# Fitting an antibody to a charged face of a carrier domain

A surface that mixes charged and oily side chains makes conflicting demands on a binder. Hydrophobic groups gain from being covered, whereas charged groups lose their water when buried and need a polar partner in return. The site considered here, on a carrier domain-containing protein from Gammaproteobacteria, is such a surface: its helices and adjoining loops display several acidic residues and an arginine among aliphatic and aromatic side chains.

Target sequence: MVNREIVMDYILSCLQDLVKNGVEIKPDSDLVNDLGLESIKVMDLLMMLEDRFDISIPINILLDVKTPAQLMETLLPWLENN

The binder is an antibody Fv, with a heavy and a light variable domain.

Starting design: VH: QVQLVQSGAEVKKPGASVKVSCRASGYTFTDFRMHWVRQAPGQGLEWMGWSKPKNGATNYTQKFQGRVTLTTDTSINTAYMELSRLRPDDTAVYYCAREAIPYDPSKSDAPWGQGTLVTVSS VL: QSVLTQPPSASGSPGQSVTISCTGTSNDSRGYIIFSWYQHHPGKAPKLMIYENSYRASGVPDRFSGSKSGNTASLTVSGLQAEDEADYYCNSLPRNRRWVFGGGTKLTVL

Modelled complex:
Amino acid sequence: MVNREIVMDYILSCLQDLVKNGVEIKPDSDLVNDLGLESIKVMDLLMMLEDRFDISIPINILLDVKTPAQLMETLLPWLENN
Amino acid sequence: QVQLVQSGAEVKKPGASVKVSCRASGYTFTDFRMHWVRQAPGQGLEWMGWSKPKNGATNYTQKFQGRVTLTTDTSINTAYMELSRLRPDDTAVYYCAREAIPYDPSKSDAPWGQGTLVTVSS
Amino acid sequence: QSVLTQPPSASGSPGQSVTISCTGTSNDSRGYIIFSWYQHHPGKAPKLMIYENSYRASGVPDRFSGSKSGNTASLTVSGLQAEDEADYYCNSLPRNRRWVFGGGTKLTVL
């Protein structure tokens, strides 16, 4: 069973590296509207996740992802099958 | 119990090669990368590279590119590190270390081998 | 080039707390995200103490704690005991699962 806390902590840590200083990052923060992530930064996030978890993530499964919590839930099947 | 048992100490002359073995037990060998790290006398830990037993992929630090070869034999659950064109400053203890998968509690251990002293001298 | 900087030594008396720092500098644009800490007693294999910045490895006493702020990781050892005297290395994986070690800190228990 995948440790959800470790997965969420990594996602939030990546976002701290990608988001401007002083912006509060929570699991329910909107990646675009609250955090201001442009598409280039979202691609950086995806690459960091693929490298960390040693997986390949099709971009189409991320189309409806708006928050770190949604991102984690979307990734779980890929981590469980790895 | 997960164990990594390395081959015994070696004494080599400059220009020779050495091949250190690391036999794994207690886990599914093909599920994890194997890393190699060395420690020269009076120095810190220095990462050399990894091998992936599942498909034979490798990644080496630039310093050792062209001199190190990391291989595995999945039939006997053993990883190997070969270092060629040895110099006296290659004298070190060489360790194998299994990569952990931290988000999986059953795979989060990070075992290391006991170390293999390689001495390179005339 | 060195990418993780640790103080070469640290010390404390039995029962006190000591904090060892590890600061990442990098030639790429991405900062260090995940840190681990290893304890290394002479003549033994290194032992993982902290992984994923702050998680204790199995069997590690809760007097060992880790944290991270930006590119700096910290290992705190409270309630110092004689057996804590060892070398401590931080480790991080900036990309491609390549390991980077700090230079190590020799912890002396006075």

Residues are numbered sequentially along each chain, not by an antibody numbering scheme. All structures and binding effects described here are computed predictions, not measurements.

In the starting model, heavy R33 and heavy K52 form salt bridges with target D54, while heavy Y103 lies against target V2, F53 and L79. Light I33 and light I34 cover target Y10, light E52 pairs with target R52, and light Y55 meets target I6 and D9. Each trial alters the best design so far, initially this one, and is compared with it.

## Trial 1

Heavy Y103->D + light L93->P weakens the modelled interaction. In CDR-H3, aspartate keeps the tyrosine's backbone hydrogen bond to target N3, still touches F53 and gains a salt bridge with R52. However, it gives up packing on target V2 and L79 and a hydrogen bond to N82. Light L93 only grazes target R52, and proline makes no lasting contact. The new charge pair probably cannot repay the lost packing, though the proline may also contribute.

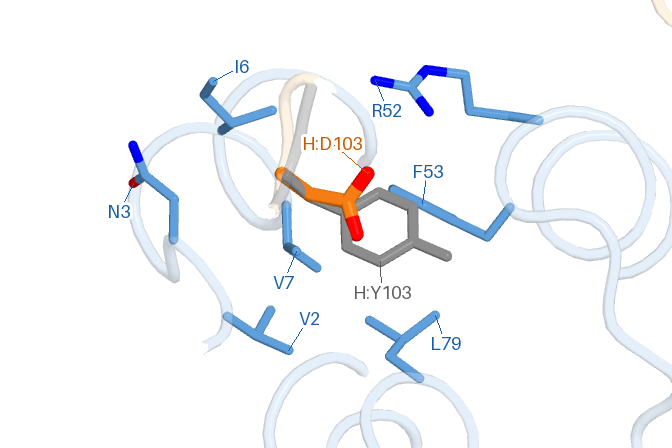
Heavy Y103->D near target V2, N3, R52, F53 and L79, with the old side chain in gray, the new one in orange and target residues in blue. Dashes in these pictures mark polar contacts in a single prediction; the text counts only contacts that most of the models share.

## Trial 2

With heavy Y103->L alone, the modelled interaction is weaker. Leucine retains the backbone bond to target N3 and packs against V2, I6 and F53, but reaches neither L79 nor N82. Hydrophobicity alone therefore seems insufficient. Both replacements suggest that this position benefits from tyrosine's long, flat ring and hydrogen-bonding tip.

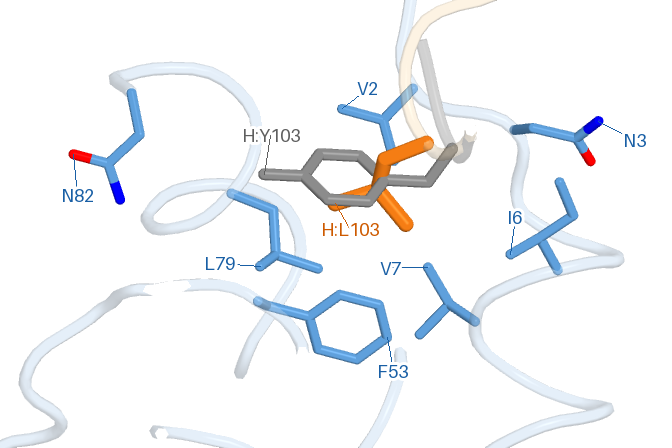
Heavy Y103->L among target V2, N3, I6, F53, L79 and N82.

## Trial 3

Light I33->S + light E52->Y + light R97->L makes the modelled interaction much weaker. Serine abandons the isoleucine's packing on target Y10 and D17 and only brushes S13. Tyrosine contacts target I6, D9 and Y10 but cannot replace the glutamate's salt bridge with R52. Leucine loses the arginine's hydrogen bonds to the backbone of target D51 and R52. The binder shifts, and heavy R33 parts from target D54. With so much disturbed, no single change can be blamed.

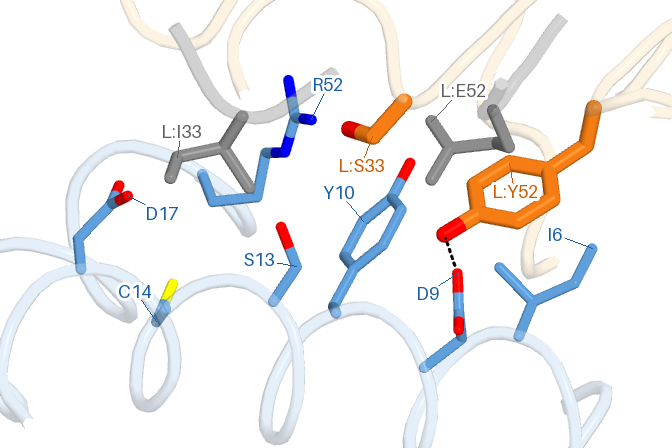
Light E52->Y and light I33->S with target I6, D9, Y10, S13, D17 and R52.

## Trial 4

After heavy R33->Q + light R30->S + light E52->N, the modelled interaction weakens sharply. Light residue 30 still packs on target M48, but the neutral amides lose the salt bridges from heavy R33 to target D54 and from light E52 to target R52. The pose moves too. Amides can hydrogen-bond but offer no countercharge, which plausibly explains the loss.

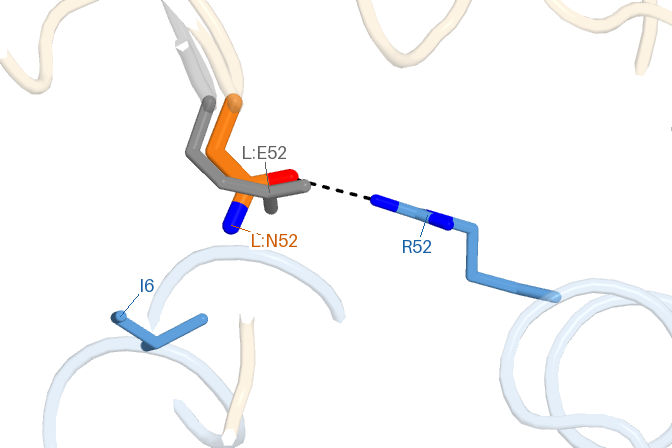
Light E52->N beside target I6 and R52.

## Trial 5

Heavy K52->L + light R97->G leaves a far weaker modelled interaction. Previously, the lysine paired with target D54, while the arginine packed on that residue and bonded to the neighbouring backbone. The variant has no reliable pose, so its contacts cannot be described. Removing both positive side chains from this acidic corner is a likely cause.

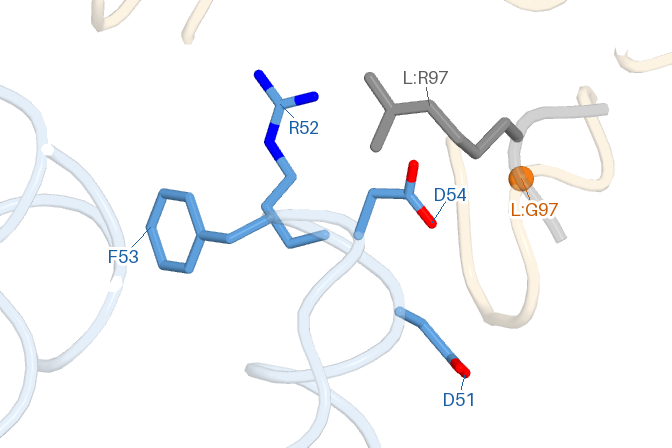
Light R97->G with target D51, R52, F53 and D54.

## Trial 6

Light L93->S + light N96->Y leaves the modelled interaction essentially unchanged, and the changes are not kept. Serine loses only a marginal contact with target R52. Light residue 96, in CDR-L3, hydrogen-bonds to target D51 through its backbone, which tyrosine does just as asparagine did. A main-chain contact can survive a very different side chain.

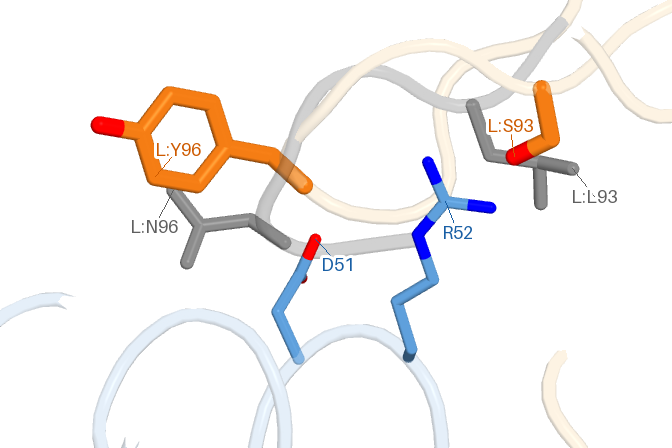
Light N96->Y and light L93->S near target D51 and R52.

## Trial 7

Heavy P105->L makes no appreciable difference to the modelled interaction. Proline only skims target M1 and N3, whereas leucine packs on both and forms a backbone hydrogen bond with M1. Heavy P102 also gains contact with target R52, but heavy Y103 loses V2. The gains and loss may cancel, and proline stays.

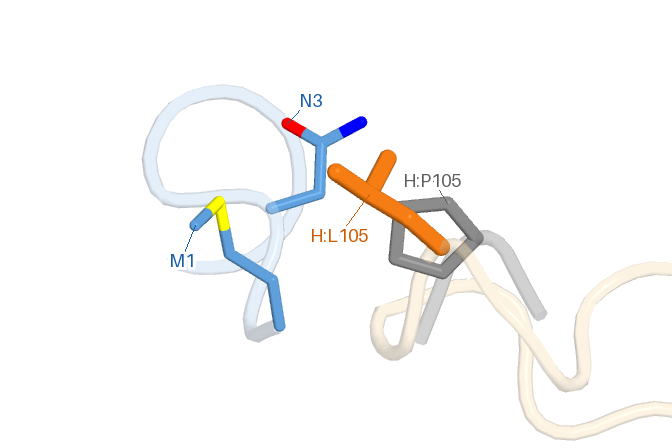
Heavy P105->L next to target M1 and N3.

## Trial 8

With light S54->K + light L93->Q, the modelled interaction gets stronger. The serine in CDR-L2 had no persistent contact, but the longer, positive lysine forms a salt bridge with target D9. Glutamine, like the leucine before it, only grazes target R52. The new charge pair is the likelier explanation, although it is not tested alone. Both changes are carried forward.

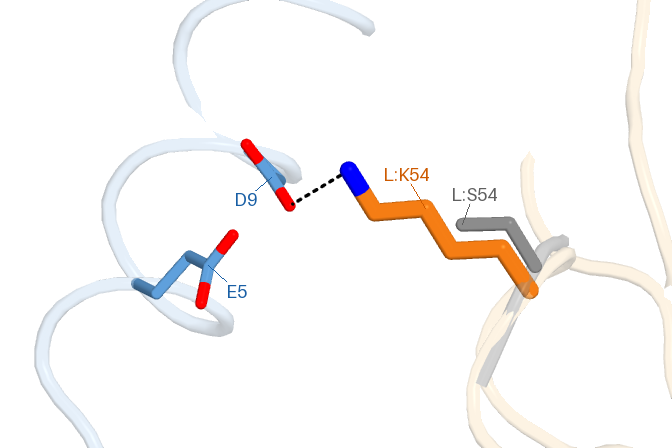
Light S54->K near target E5 and D9.

## Trial 9

Light Y51->W + light R95->Q weakens the modelled interaction greatly. At framework position 51, tryptophan packs on target I6, which tyrosine hardly touched. Meanwhile, light E52 loses its packing on target I6, and light Y55 its packing on E5. Light residue 95 touches target D51 only faintly, before and after. The larger ring may crowd its neighbours, and lost positive charge may matter, but these contacts do not fully explain so large a drop.

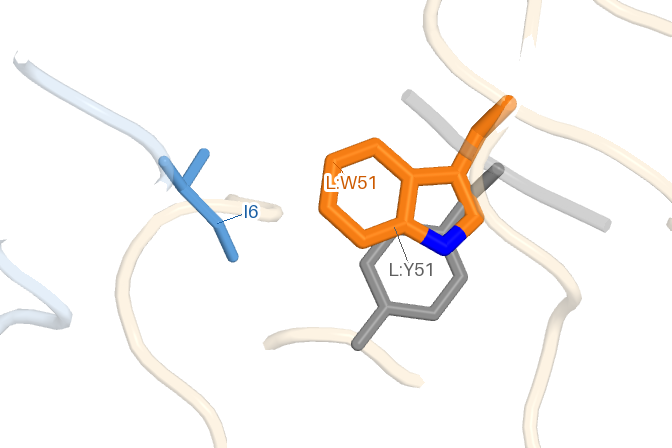
Light Y51->W beside target I6.

## Trial 10

Heavy A100->Y + light G31->P + light I34->P strengthens the modelled interaction. The direct effects are modest: heavy residue 100 has no stable contact in either form, light P31 newly brushes target D17, and light P34 packs on Y10 and R52 as isoleucine did.

More happens elsewhere in CDR-L1. Light R30 leaves target M48 for a salt bridge with D17, and light Y32 settles on Y10 and C14 as light I33 releases Y10. Proline restricts the backbone, so the pair may favor a better-fitting loop shape. The gain comes despite heavy K52 losing its bridge to target D54. All three changes are kept, with their separate contributions unresolved.

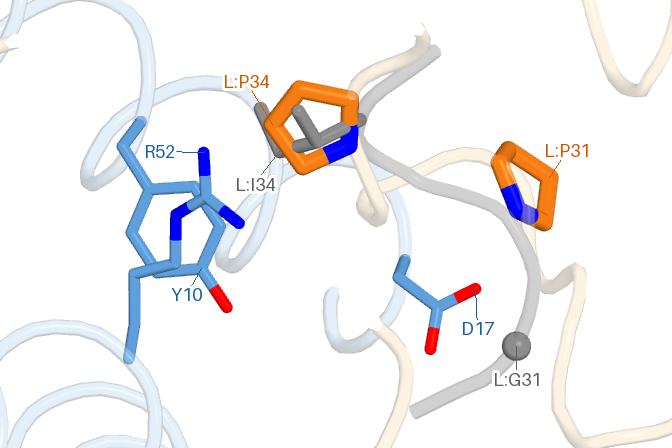
Light I34->P and light G31->P with target Y10, D17 and R52.

## Trial 11

The modelled interaction for light P34->G + light E52->Q is much weaker. Proline packed on target Y10 and R52, and glutamate touched I6 and paired with R52. Neither replacement holds any contact, and the binder adopts a different pose. Glutamine is close to glutamate in shape, which points to the missing charge, but glycine's flexibility and lack of a side chain could matter as much.

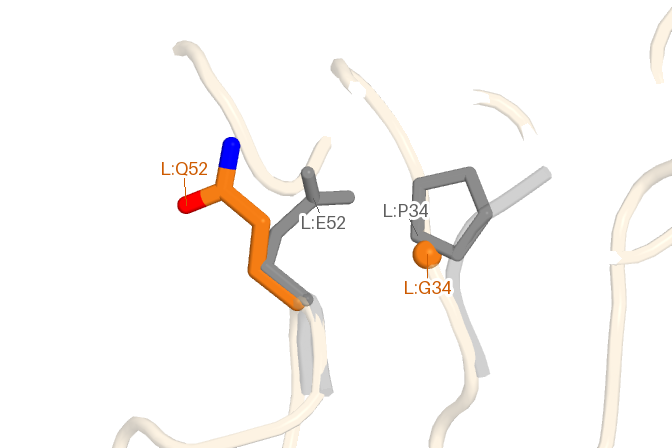
Light E52->Q and light P34->G, with the old binder laid onto the new pose and no target residue close enough to be drawn.

## Trial 12

Heavy P105->K + light R30->H + light Y55->H yields a weaker modelled interaction. Lysine turns a faint contact with the target's N-terminus into a backbone bond to M1. Light H30, however, packs on target M48 instead of pairing with D17, and light H55 keeps I6 but loses the hydrogen bonds to E5 and D9. Shorter and mostly uncharged, histidine seems a poor substitute near these carboxylates.

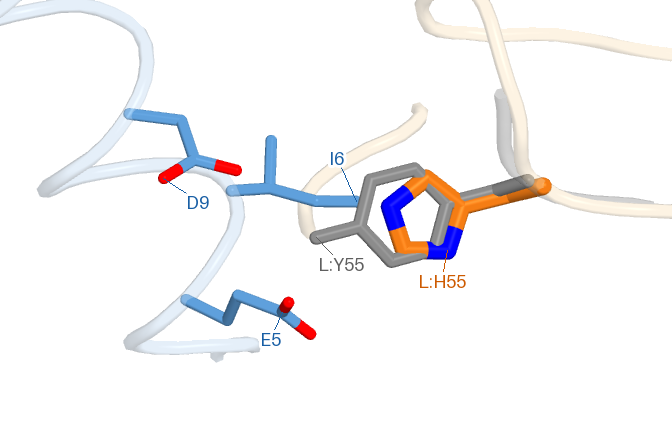
Light Y55->H alongside target E5, I6 and D9.

## Trial 13

Heavy K107->N gives a stronger modelled interaction and is carried forward. Lysine hydrogen-bonded to the backbone of target N82, whereas asparagine has no regular contact. Elsewhere, heavy K52 regains its bridge to target D54, heavy Y100 hydrogen-bonds to R52, and heavy P102 packs on R52. Heavy Y103 and light Y32 lose some contacts in exchange. The benefit appears indirect, perhaps because CDR-H3 settles differently once the lysine's bond is gone.

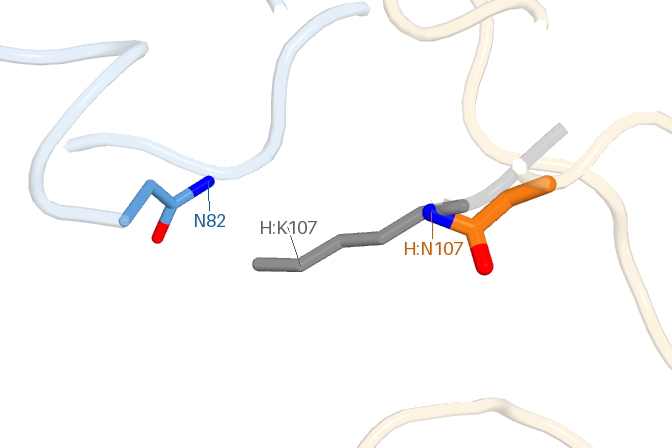
Heavy K107->N near target N82.

## Trial 14

On making heavy K52->D + heavy P102->T + light Y55->K, the modelled interaction becomes far weaker. No dependable pose emerges. The original residues supplied, respectively, a salt bridge to target D54, packing on R52 and F53, and contacts with E5, I6 and D9. Aspartate would be expected to repel target D54, but any of the changes could contribute.

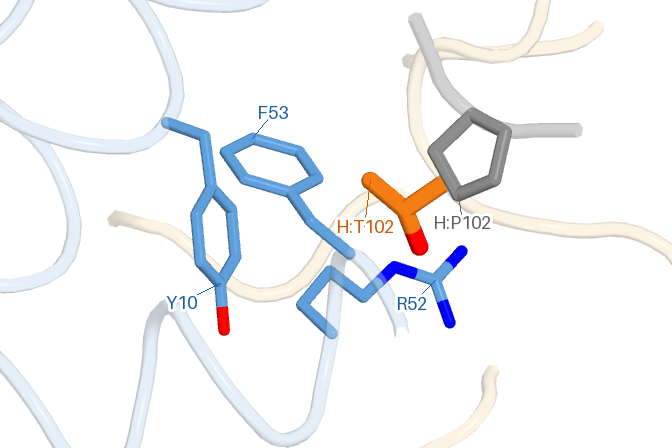
Heavy P102->T, with the variant laid onto the earlier design's pose near target Y10, R52 and F53.

## Trial 15

Light Y32->H + light Q93->E holds the modelled interaction at about the same strength and is not adopted. Histidine preserves packing on target C14, D17 and M48, packs on Y10, and hydrogen-bonds to D17 in place of the backbone bond to Y10. Light Q93, which by now hydrogen-bonds to target R52, gives way to a glutamate that forms a salt bridge. These look like even exchanges: an additional charge pair need not bring a gain.

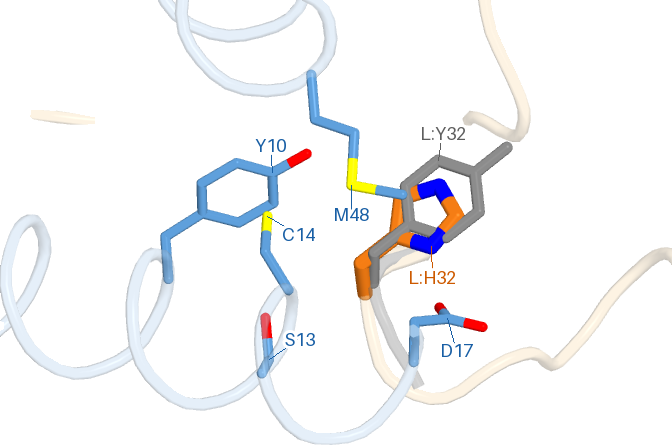
Light Y32->H among target Y10, S13, C14, D17 and M48.

## Trial 16

A much weaker modelled interaction follows heavy K52->Y + light Y55->V, and the binder cannot be placed with confidence. Tyrosine lacks the charge that heavy K52 offered target D54. Valine lacks both the ring that covered target E5 and I6 and the hydroxyl available to D9. Either loss could unsettle the complex.

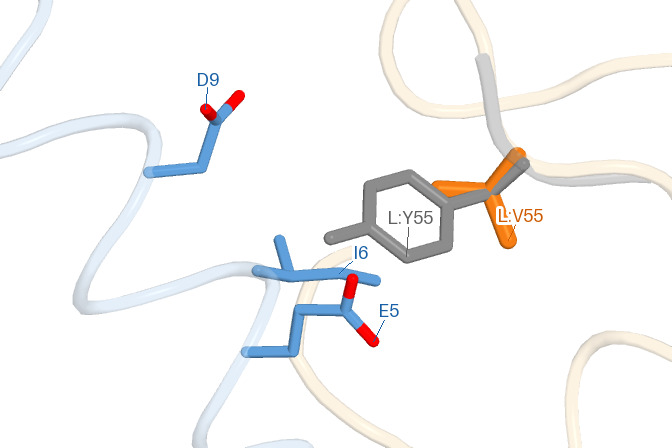
Light Y55->V with target E5, I6 and D9.

## Trial 17

With light P34->F + light Y55->K, the modelled interaction weakens severely. Phenylalanine packs on target Y10, where proline rested against R52. Lysine keeps none of the tyrosine's contacts, even though target E5 and D9 are acidic. The pose shifts, rearranging the contacts of CDR-H3. A complementary charge seems not to suffice at light 55, though the bulky phenylalanine may be what displaces the binder.

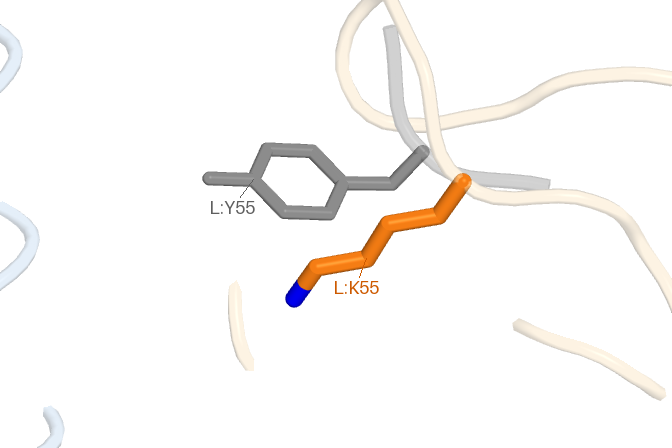
Light Y55->K, with the old binder laid onto the new pose and no target residue close enough to be drawn.

## Trial 18

Heavy Y100->E makes the modelled interaction weaker. Tyrosine hydrogen-bonds to target R52, but glutamate forms no lasting contact despite its opposite charge. Heavy D104, heavy P105 and light Y32 also lose contacts. This single change shows that the predictions prefer tyrosine to glutamate here, perhaps for its reach and its support of the surrounding loop.

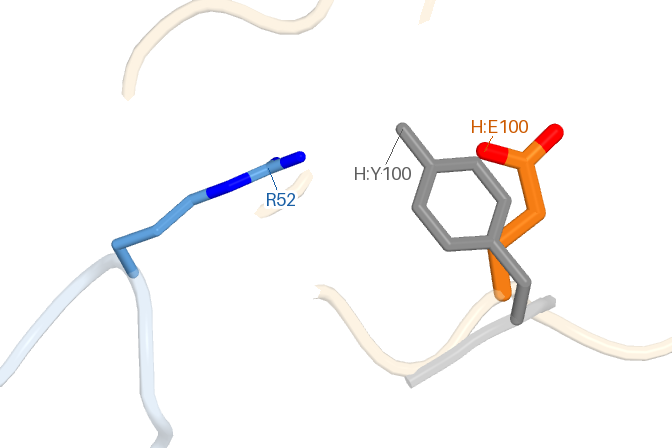
Heavy Y100->E near target R52.

## What this target wants from a binder

The best design overall comes from trial 13, and its modelled interaction is far stronger than that of the start. It carries heavy A100->Y + heavy K107->N + light G31->P + light I34->P + light S54->K + light L93->Q, and its interface is predicted with confidence.

Final design: VH: QVQLVQSGAEVKKPGASVKVSCRASGYTFTDFRMHWVRQAPGQGLEWMGWSKPKNGATNYTQKFQGRVTLTTDTSINTAYMELSRLRPDDTAVYYCAREYIPYDPSNSDAPWGQGTLVTVSS VL: QSVLTQPPSASGSPGQSVTISCTGTSNDSRPYIPFSWYQHHPGKAPKLMIYENKYRASGVPDRFSGSKSGNTASLTVSGLQAEDEADYYCNSQPRNRRWVFGGGTKLTVL

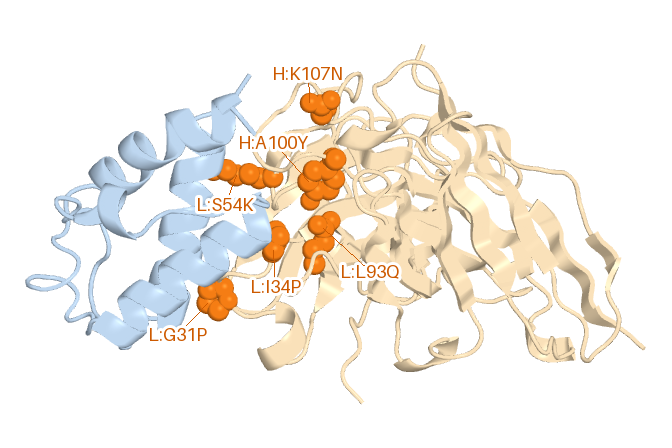
The whole final complex, with the target in pale blue, the binder in pale orange and side chains that differ from the start as orange spheres.

The predictions favor positive side chains facing the target's acids: heavy R33 and heavy K52 at D54, light K54 at D9, and light R30 at D17. Target R52 is best served by a mixed surround, with a negative charge from light E52, hydrogen bonds from heavy Y100 and light Q93, and compact packing from heavy P102 and light P34. Light R97 bonds to its backbone despite the like charge.

Tyrosine is favored where packing and hydrogen bonding are needed together: heavy Y103 across target V2, F53, L79 and N82, and light Y55 across E5, I6 and D9. The prolines at light 31 and 34 accompany a CDR-L1 arrangement that sets a ring, light Y32, against target C14, D17 and M48. Heavy 107 does better as asparagine than as lysine, while heavy 105 and light 93 and 96 appear more tolerant.

The predictions argue against removing the charges that face target D54 and R52, replacing the tyrosines at heavy 100, heavy 103 or light 55, and putting glycine or a bulky ring at light 34. The evidence is most direct for heavy 100, 103 and 107, which are changed alone; the other preferences are inferred from combined changes.